The target is a DUF2946 domain-containing protein from Alcaligenes, possibly a single domain of it: MDAAVMDAMKKWPNVPAVSGYISLDQSGHWRHHPAGDANQHPGKVGERIAHQGLLAFFNRNYQADEQGRWFIQNGPQRVYVRLDAAPLIVSLAQDQAHLQDHTGRPVETIQAWYISAEGRLYLRTSAGPALLAGRDVPALLEQLRTDQHGLESLDLEQAQRSEGWSLPAYPQACSLTVWSSCVSPAEELAYIVLPEPDPI

The starting design is a 77-residue minibinder: SYRLIGVLNLDGVTFYLELAPDQPPPPDLFPRFVSALQRLDREGIRLDAGDEIRVVFDGDATYFEREDSNRLIARYR

Predicted structure:
Amino acid sequence: MDAAVMDAMKKWPNVPAVSGYISLDQSGHWRHHPAGDANQHPGKVGERIAHQGLLAFFNRNYQADEQGRWFIQNGPQRVYVRLDAAPLIVSLAQDQAHLQDHTGRPVETIQAWYISAEGRLYLRTSAGPALLAGRDVPALLEQLRTDQHGLESLDLEQAQRSEGWSLPAYPQACSLTVWSSCVSPAEELAYIVLPEPDPI
Amino acid sequence: SYRLIGVLNLDGVTFYLELAPDQPPPPDLFPRFVSALQRLDREGIRLDAGDEIRVVFDGDATYFEREDSNRLIARYR
């Protein structure tokens, strides 16, 4: 736990959780909504947060509750995050083989792969549900395979599930599911895109 | 007198968050700090590691002051 968060928790008054001020975009950038209206305007992008100290603080204090709501912990207060795509945005690390998430942490394990009807590549990781950054999809599609075939062997128009998929850097095989167009990634992977505090 | 209600260290800069007397802490206090710090940075006001900054919340205003001198750095609404 961040020492600064522990110190703030000792001194901060007990204030209610908030929502609508912070969002995470599909590229993994933190965004700020000064009017607090992010959840009422899901298409509004927000102002990119560029302050390095704030980015480091957000990255260190980002977590989920038991309901699948993701938030930044600031002292006793949760700051719930609107999710434009997924709670974690992962990309290829500099070695072009391992994955890291938008908080800068390595992806330790991959538990399952999913392909959406739009061609997005979702996954379950040990840290939570994730979306692969679109810029890395072509490179990932070349590496992701079974012993027998790569992704080119699948009919992506047909919902299906198959086993034995791995990457060279993640040799533990896992499932891959091609979703039908009616699947909601948030419902299937159990995260809330427009989180709100519990009602008073 | 102002009440100390929070402390944050960001990149080696210590921020002492203080609330004007007799005000309850607003739920948006941390978002206001985020907004104000973004404005400070955008305006080119640089803080160095080891600096100690008082951040005063008084009504809808937010003040940045140097802790050691009480010198005003910025004021935002």
């Amino acid at each position: 736990m961040d020492a600064a968060v522990m110190d703030a928790m000792k001194k901060w008054p007990n204030v209610p959780a908030v929502s609508g001020y912070i969002s995470l975009d599909q590229s993994g950038h933190w965004r700020h909504h000064p009017a607090g209206d992010a959840n009422q305007h899901p298409g509004k992008v927000g102002e990119r947060i560029a302050h390095q100290g704030l980015l480091a603080f957000f990255n260190r204090n980002y977590q989920a509750d038991e309901q699948g709501r993701w938030f930044i912990q600031n002292g006793p207060q949760r700051v719930y995050v609107r999710l434009d795509a997924a709670p974690l945005i992962v990309s290829l690390a500099q070695d072009q083989a391992h994955l890291q998430d938008h908080t800068g942490r390595p992806v330790e394990t991959i538990q399952a792969w999913y392909i959406s009807a739009e061609g997005r590549l979702y996954l379950r990781t040990s840290a939570g549900p994730a979306l692969l950054a679109g810029r890395d999809v072509p490179a990932l599609l070349e590496q992701l395979r079974t012993d027998q075939h790569g992704l080119e062997s699948l009919d992506l128009e047909q919902a299906q599930r198959s086993e034995g998929w791995s990457l060279p850097a993640y040799p533990q095989a896992c499932s891959l599911t091609v979703w039908s167009s009616c699947v909601s990634p948030a419902e299937e992977l159990a995260y809330i895109v427009l989180p709100e505090p519990d009602p008073i | 007198s102002y009440r100390l209600i929070g402390v944050l260290n960001l990149d080696g800069v210590t921020f002492y968050l203080e609330l004007a007397p007799d005000q309850p802490p607003p739920p948006d206090l941390f978002p206001r700090f985020v907004s104000a710090l973004q404005r400070l940075d955008r305006e080119g006001i640089r803080l160095d590691a080891g600096d100690e900054i008082r951040v005063v919340f008084d009504g809808d205003a937010t003040y940045f002051e140097r802790e050691d001198s009480n010198r005003l750095i910025a004021r935002y609404r």

The site centres on a target helix bearing Gly53, Leu54, Phe57 and Phe58. A loop running from Glu47 to His51 leads into it, and Trp12, Pro16, Tyr21, His32, Asn74 and Val79 line other parts of the surface. The binder meets this site mainly with its first strand, its first helix and nearby loops.

Every structure and change in binding described here is computed, and none has been measured. Each design is compared with the baseline, the best design up to that point.

## Design 1

Does combining Ile5Leu, Gly6Gln, Asp11Glu and Asp41Glu disrupt the binder's association with the target? No, association is predicted to be promoted, and this design becomes the baseline.

On the first strand, Gly6 only grazes the target's Trp12, whereas Gln6 reaches the target's Ala8 and hydrogen-bonds to its Asn74. Binder position 5 shifts from the target's Pro13 to Trp12. Binder Pro25 also moves onto Trp12, leaving Pro13 and Val15, while binder Leu17 loses touch with it.

The longer Glu11 keeps the aspartate's hydrogen bond to the backbone of the target's Gly53 and adds contact with Gln52. Glu41 rests against the target's His51, as Asp41 does. The added reach at positions 6 and 11 may help, but the replacements arrive together and none can claim the gain.

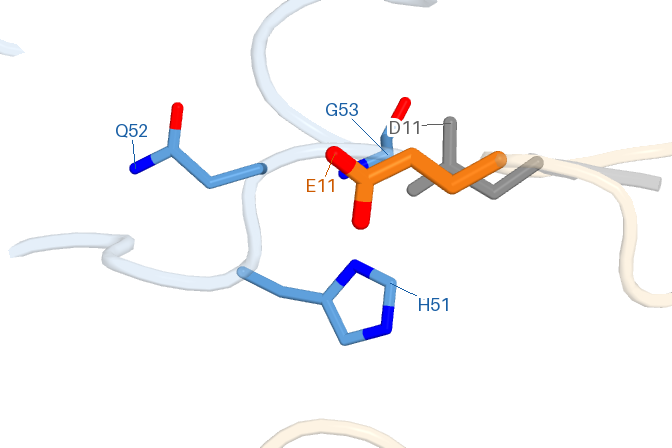
Asp11Glu beside the target's His51, Gln52 and Gly53, with the old side chain in gray, the new one in orange and target residues in blue. In every panel, a dashed line is a polar contact in that particular model; the text follows the consensus of the predictions, so the two can differ.

## Design 2

How would Glu67Ala change the interaction with the target? It is predicted to strengthen it, so Ala67 joins the baseline.

This position lies in a binder loop, and neither residue makes lasting contact with the target. The replacement removes a negative charge, but the contacts do not explain the gain.

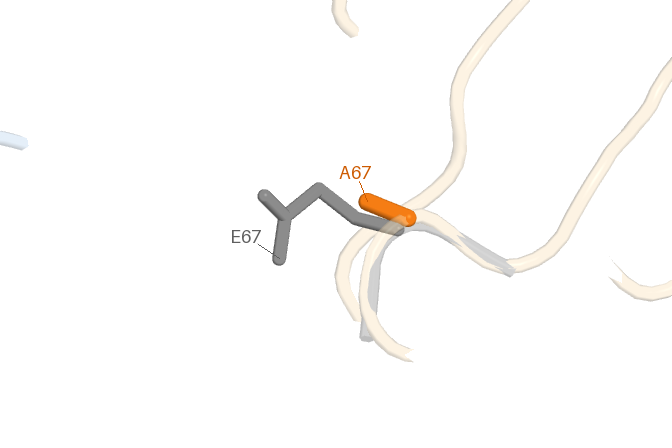
Glu67Ala, with no target residue near enough to be drawn.

## Design 3

Are Leu5Met, Leu10Trp, Pro27Trp and Leu29Ser together likely to make the binder stickier toward the target? No, it is predicted to be far less sticky, and the baseline stands.

The variant cannot be placed reliably, so only the old contacts can guide us. Binder Leu10 fits against the target's Gly53, Leu54 and Phe57, where tryptophan may be too bulky. Binder Leu5 and Leu29 both touch the target's Trp12, and serine offers that ring little nonpolar surface. Replacing binder Pro27, which lies against the target's Pro16, also removes a restraint on the loop. Any of these could contribute.

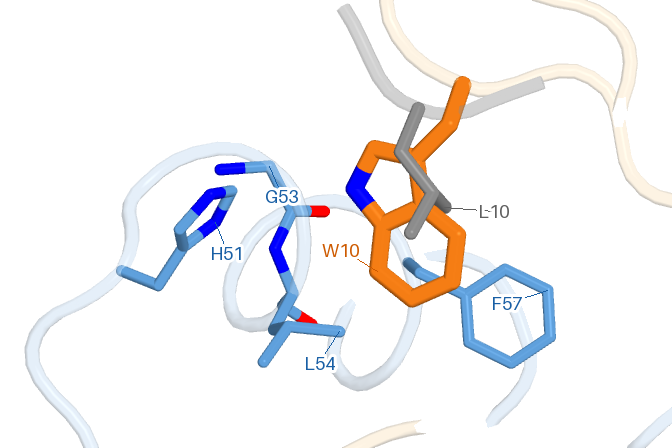
Leu10Trp with the target's His51, Gly53, Leu54 and Phe57.

## Design 4

If the Asp48Arg variant were made, would it lose grip on the target? No, its predicted grip stays about the same, and the baseline keeps Asp48.

Neither side chain in this binder loop engages the target steadily, which probably explains why even a charge reversal matters so little.

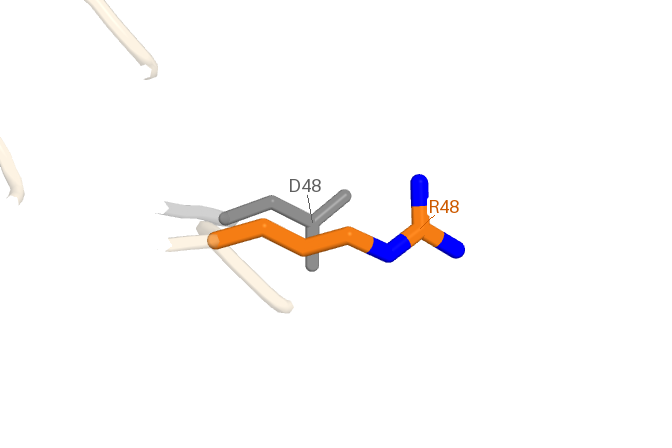
Asp48Arg, with no target residue within drawing range.

## Design 5

Do Glu11Asn, Pro27Trp, Asp28Leu and Arg42His improve the affinity of this binder for the target? No, predicted affinity drops steeply, and the design is set aside.

Binder Arg42, on the first helix, forms a salt bridge with the target's Glu47. Histidine is shorter and mostly uncharged, and that contact disappears. Asn11 only brushes the target's Gln52 and Gly53, without the glutamate's hydrogen bond. Binder Gln38, though unchanged, loses its bonds to the backbone of the target's Ala50 and His51.

By contrast, Trp27 keeps the proline's contact with the target's Pro16 and its backbone bond to Gln77, and Leu28 still meets the target's Tyr21. The lost polar contacts are thus the likelier cause, though no replacement is tested alone.

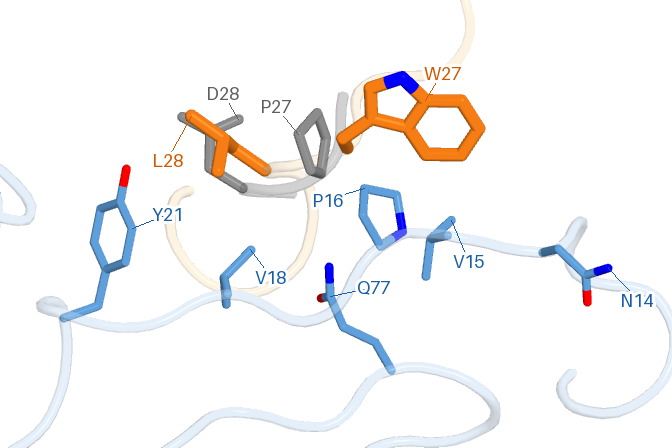
Pro27Trp and Asp28Leu near the target's Val15, Pro16, Tyr21 and Gln77.

## Design 6

Does pairing Asn9Phe with Phe30Leu improve or worsen binding to the target? It greatly worsens predicted binding, so neither is kept.

No dependable arrangement of the complex emerges. In the baseline, binder Asn9 merely skims the target's Arg60, while Phe30, on the first helix, nestles among the target's Phe57, Phe58, Asn74 and Val79. Leucine is hydrophobic too, but lacks the broad ring that suits aromatic neighbours. That makes position 30 the stronger suspect, without clearing the bulky new Phe9.

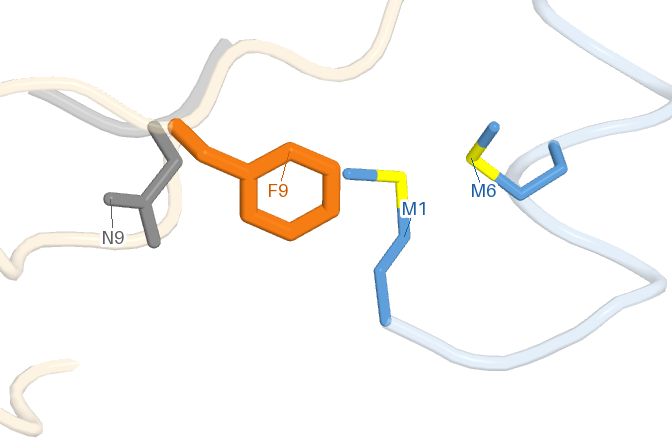
Asn9Phe, laid onto the baseline's pose, with the target's Met1 and Met6.

## Design 7

Does the set Leu4Lys, Leu8Arg, Leu37Lys and Glu41Phe disrupt association with the target? Yes, predicted association is severely disrupted, and the baseline is unchanged.

The variant's position on the target is uncertain. In the baseline, binder Leu8 covers the target's Phe57, and Leu37 lies against its His51 and Leu54. Putting charges there would plausibly cost both nonpolar contact and the water those charges prefer. Binder Leu4 has only a glancing contact with the target's Ala8, and the effect of an aromatic ring at position 41, beside the target's His51, cannot be separated from the rest.

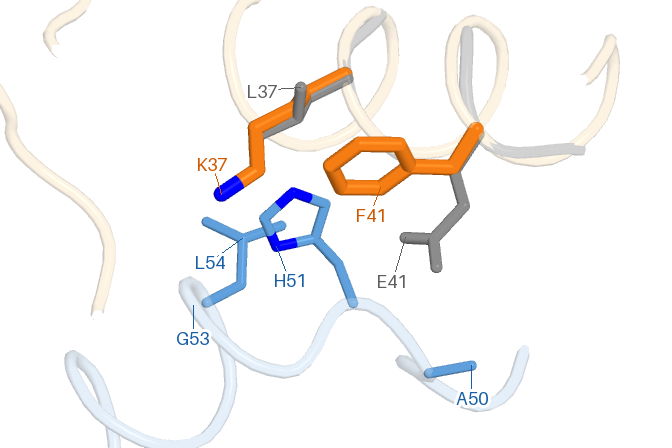
Leu37Lys and Glu41Phe, laid onto the baseline's pose, with the target's Ala50, His51, Gly53 and Leu54.

## Design 8

How would Pro31Leu and Arg71Glu change the interaction with the target? They are expected to strengthen it, and both enter the baseline.

Binder Pro31, in the first helix, touches only the target's Tyr21. Leucine keeps that contact and extends to Ile22 and Val79, a nonpolar patch well suited to its branched side chain. Loop position 71 has no regular contact with the target as either arginine or glutamate. The fuller packing is an appealing explanation, but remember that design 2 gains without any new contact at the replaced position, so Glu71 may contribute too.

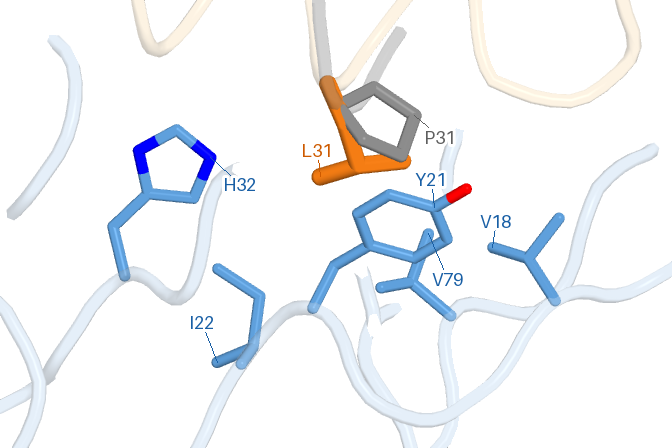
Pro31Leu among the target's Val18, Tyr21, Ile22, His32 and Val79.

## Design 9

Are Leu5Val and Val34Asp likely to make the binder stickier? No, the prediction is much less sticky, and both are dropped.

The modelling yields no trustworthy placement. Binder Val34 normally sits against the target's His32 and Leu54, where aspartate would press a charge against a hydrophobic side chain and also favor the binder's helix less. Valine at position 5 may fall short of the target's Trp12, which leucine reaches. Either could be responsible.

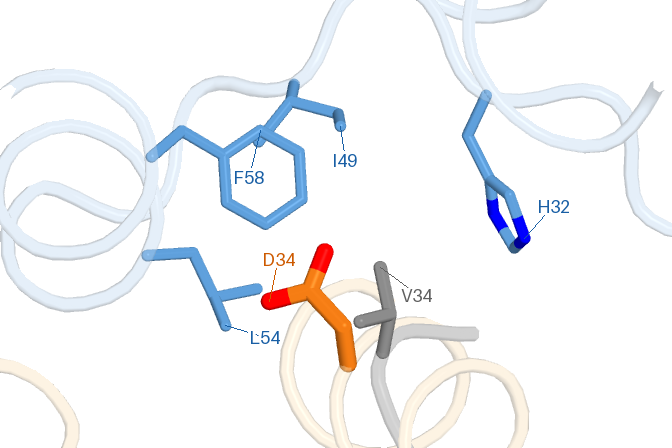
Val34Asp, laid onto the baseline's pose, with the target's His32, Ile49, Leu54 and Phe58.

## Design 10

If a variant with Arg3Gln, Leu10Ile, Leu31Met and Leu37Phe were made, would it lose grip on the target? Yes, its modelled grip loosens greatly, so the baseline holds.

Binder position 3 stays clear of the target. Ile10 retains the target's Gly53 and Phe57 but loses Leu54. Met31 keeps the leucine's partners and adds the target's His32, and Phe37 still meets the target's His51 and Leu54.

The striking change is at binder Gln38, which now touches the target's Leu54 and loses its hydrogen bonds to the backbone of Arg48, Ala50 and His51. Perhaps the larger neighbour at position 37 displaces it, though that is not isolated. As in design 5, a large predicted loss accompanies broken Gln38 bonds.

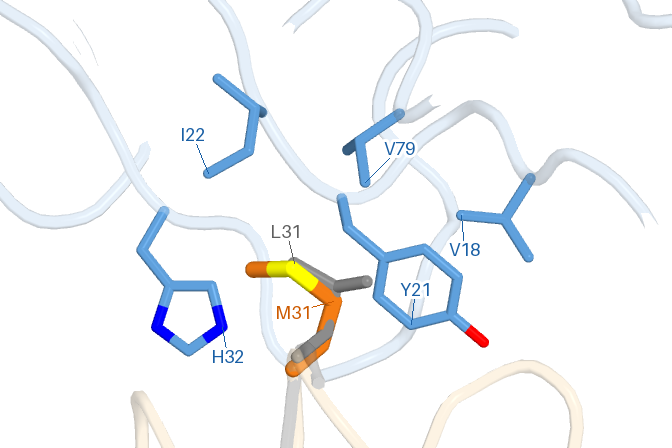
Leu31Met with the target's Val18, Tyr21, Ile22, His32 and Val79.

## Design 11

Do Leu8Met, Pro25Ala, Phe30Val and Glu41Asn improve affinity for the target? No, computed affinity falls sharply, and none is carried forward.

With no credible bound structure, we can only ask what is given up. Binder Leu8, Pro25 and Glu41 touch the target's Phe57, Trp12 and His51, respectively. Phe30 spans the target's Phe57, Phe58 and Asn74, a space valine is probably too small to fill. Both designs that shrink Phe30 fare badly, although each carries other replacements.

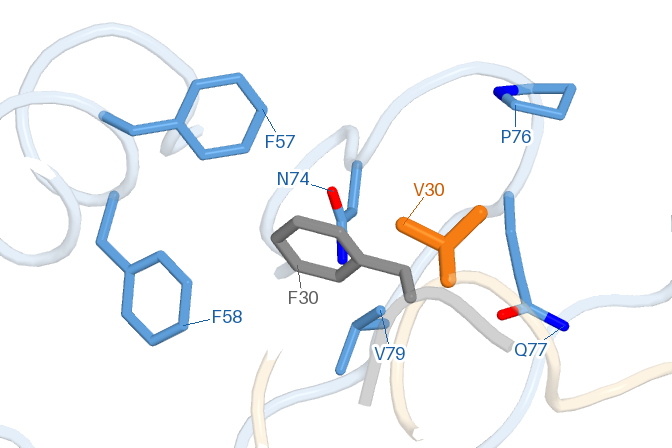
Phe30Val near the target's Phe57, Phe58, Asn74 and Val79.

## Design 12

Does Val34Trp improve or worsen binding? It worsens predicted binding greatly, and Val34 stays.

Here a single replacement is enough to leave the complex without a convincing arrangement. Valine fits against the target's His32 and Leu54, and tryptophan's double ring probably has no room there. Taken with design 9, this suggests the position needs a side chain that is compact as well as nonpolar.

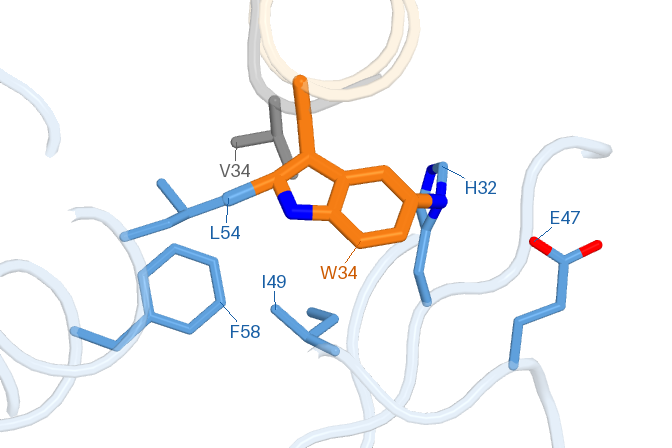
Val34Trp amid the target's His32, Glu47, Ile49, Leu54 and Phe58.

## Design 13

Does Leu4Asn disrupt the binder's association with the target? No, predicted association is essentially unaffected, and the baseline retains Leu4.

On the first strand, this leucine only brushes the target's Ala4 and Ala8. Asparagine trades those contacts for a hydrogen bond to the target's Lys11. A bond at the rim of an interface competes with water, which may be why it brings no clear gain.

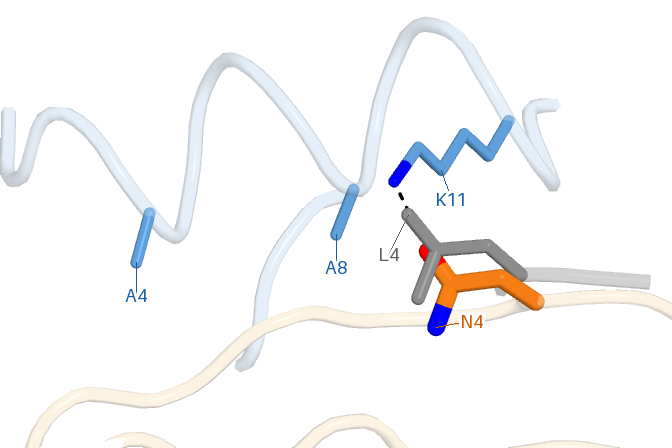
Leu4Asn beside the target's Ala4, Ala8 and Lys11.

## Design 14

How would Glu41Asp change the interaction with the target? By prediction it would hardly change it, so Glu41 remains.

Both acidic side chains lean on the target's His51 from the binder's first helix. Because this reverses a replacement from design 1, it suggests that the earlier gain owes little to position 41.

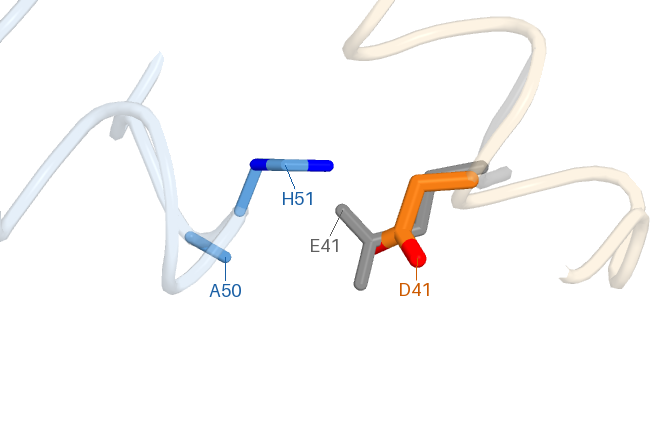
Glu41Asp next to the target's Ala50 and His51.

## Design 15

Are Leu4Met, Glu11Tyr, Val34Ala and Gln38Val likely to make the binder stickier? No, it is expected to be far less sticky, and the baseline is kept.

The variant settles into no reliable position. Valine has no amide to reproduce binder Gln38's bonds to the backbone of the target's Arg48, Ala50 and His51. Ala34 offers less surface to the target's His32 and Leu54, and Tyr11 brings a large ring to the contact with its Gln52 and Gly53. Position 4, tolerant in design 13, seems the least likely culprit.

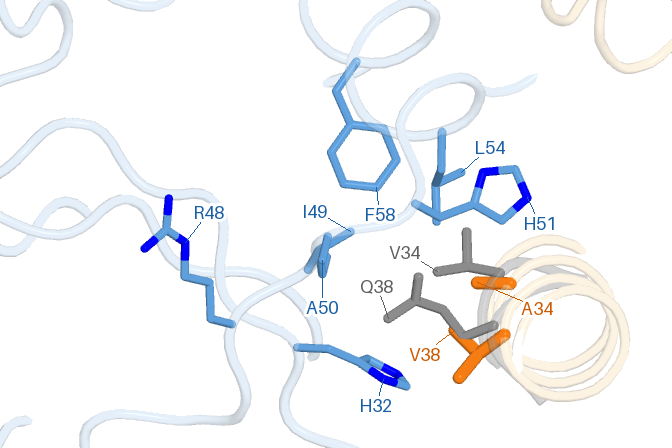
Gln38Val and Val34Ala with the target's His32, Arg48, Ile49, Ala50, His51, Leu54 and Phe58.

## The resulting binder

The best overall is design 8: SYRLLQVLNLEGVTFYLELAPDQPPPPDLFLRFVSALQRLEREGIRLDAGDEIRVVFDGDATYFERADSNELIARYR

It carries Ile5Leu, Gly6Gln, Asp11Glu, Pro31Leu, Asp41Glu, Glu67Ala and Arg71Glu. Its predicted binding is far better than that of the starting design, and its interface is modelled with confidence.

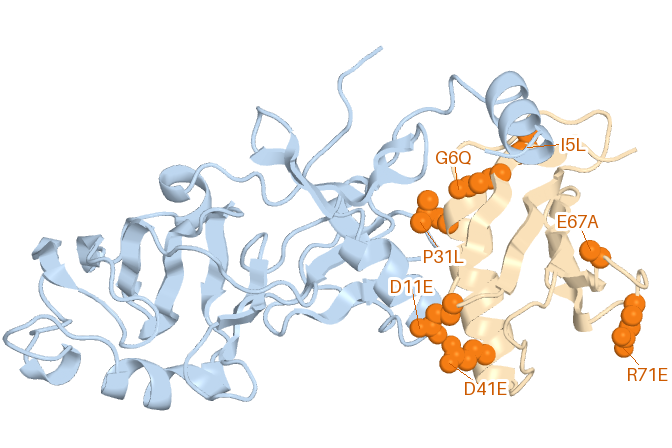
The whole final complex, with the target in pale blue, the binder in pale orange and side chains that differ from the start as orange spheres.

## What this target wants

The predictions favor a closely fitted nonpolar core. Binder Leu8, Leu10 and Leu37 and the aromatic Phe30 cover the target's Leu54, Phe57 and Phe58, with a compact Val34 against its His32 and Leu54. Binder Leu31 extends that core to the target's Tyr21, Ile22 and Val79, while Leu5, Pro25 and Leu29 gather around its Trp12.

Around the core, they favor polar side chains with enough reach: Gln38 for the backbone of the target's Arg48, Ala50 and His51, Arg42 for its Glu47, Gln6 for its Asn74, and Glu11 beside its Gln52 and Gly53. Binder position 41 accepts either acid, and positions 4 and 48 tolerate the replacements tried singly. Ala67 helps for reasons the contacts do not reveal.

The clearest thing to avoid is bulk at position 34. The predictions also weigh against charges in the core, a smaller residue at position 30 and anything that breaks Gln38's hydrogen bonds, though these warnings rest on designs with several replacements at once.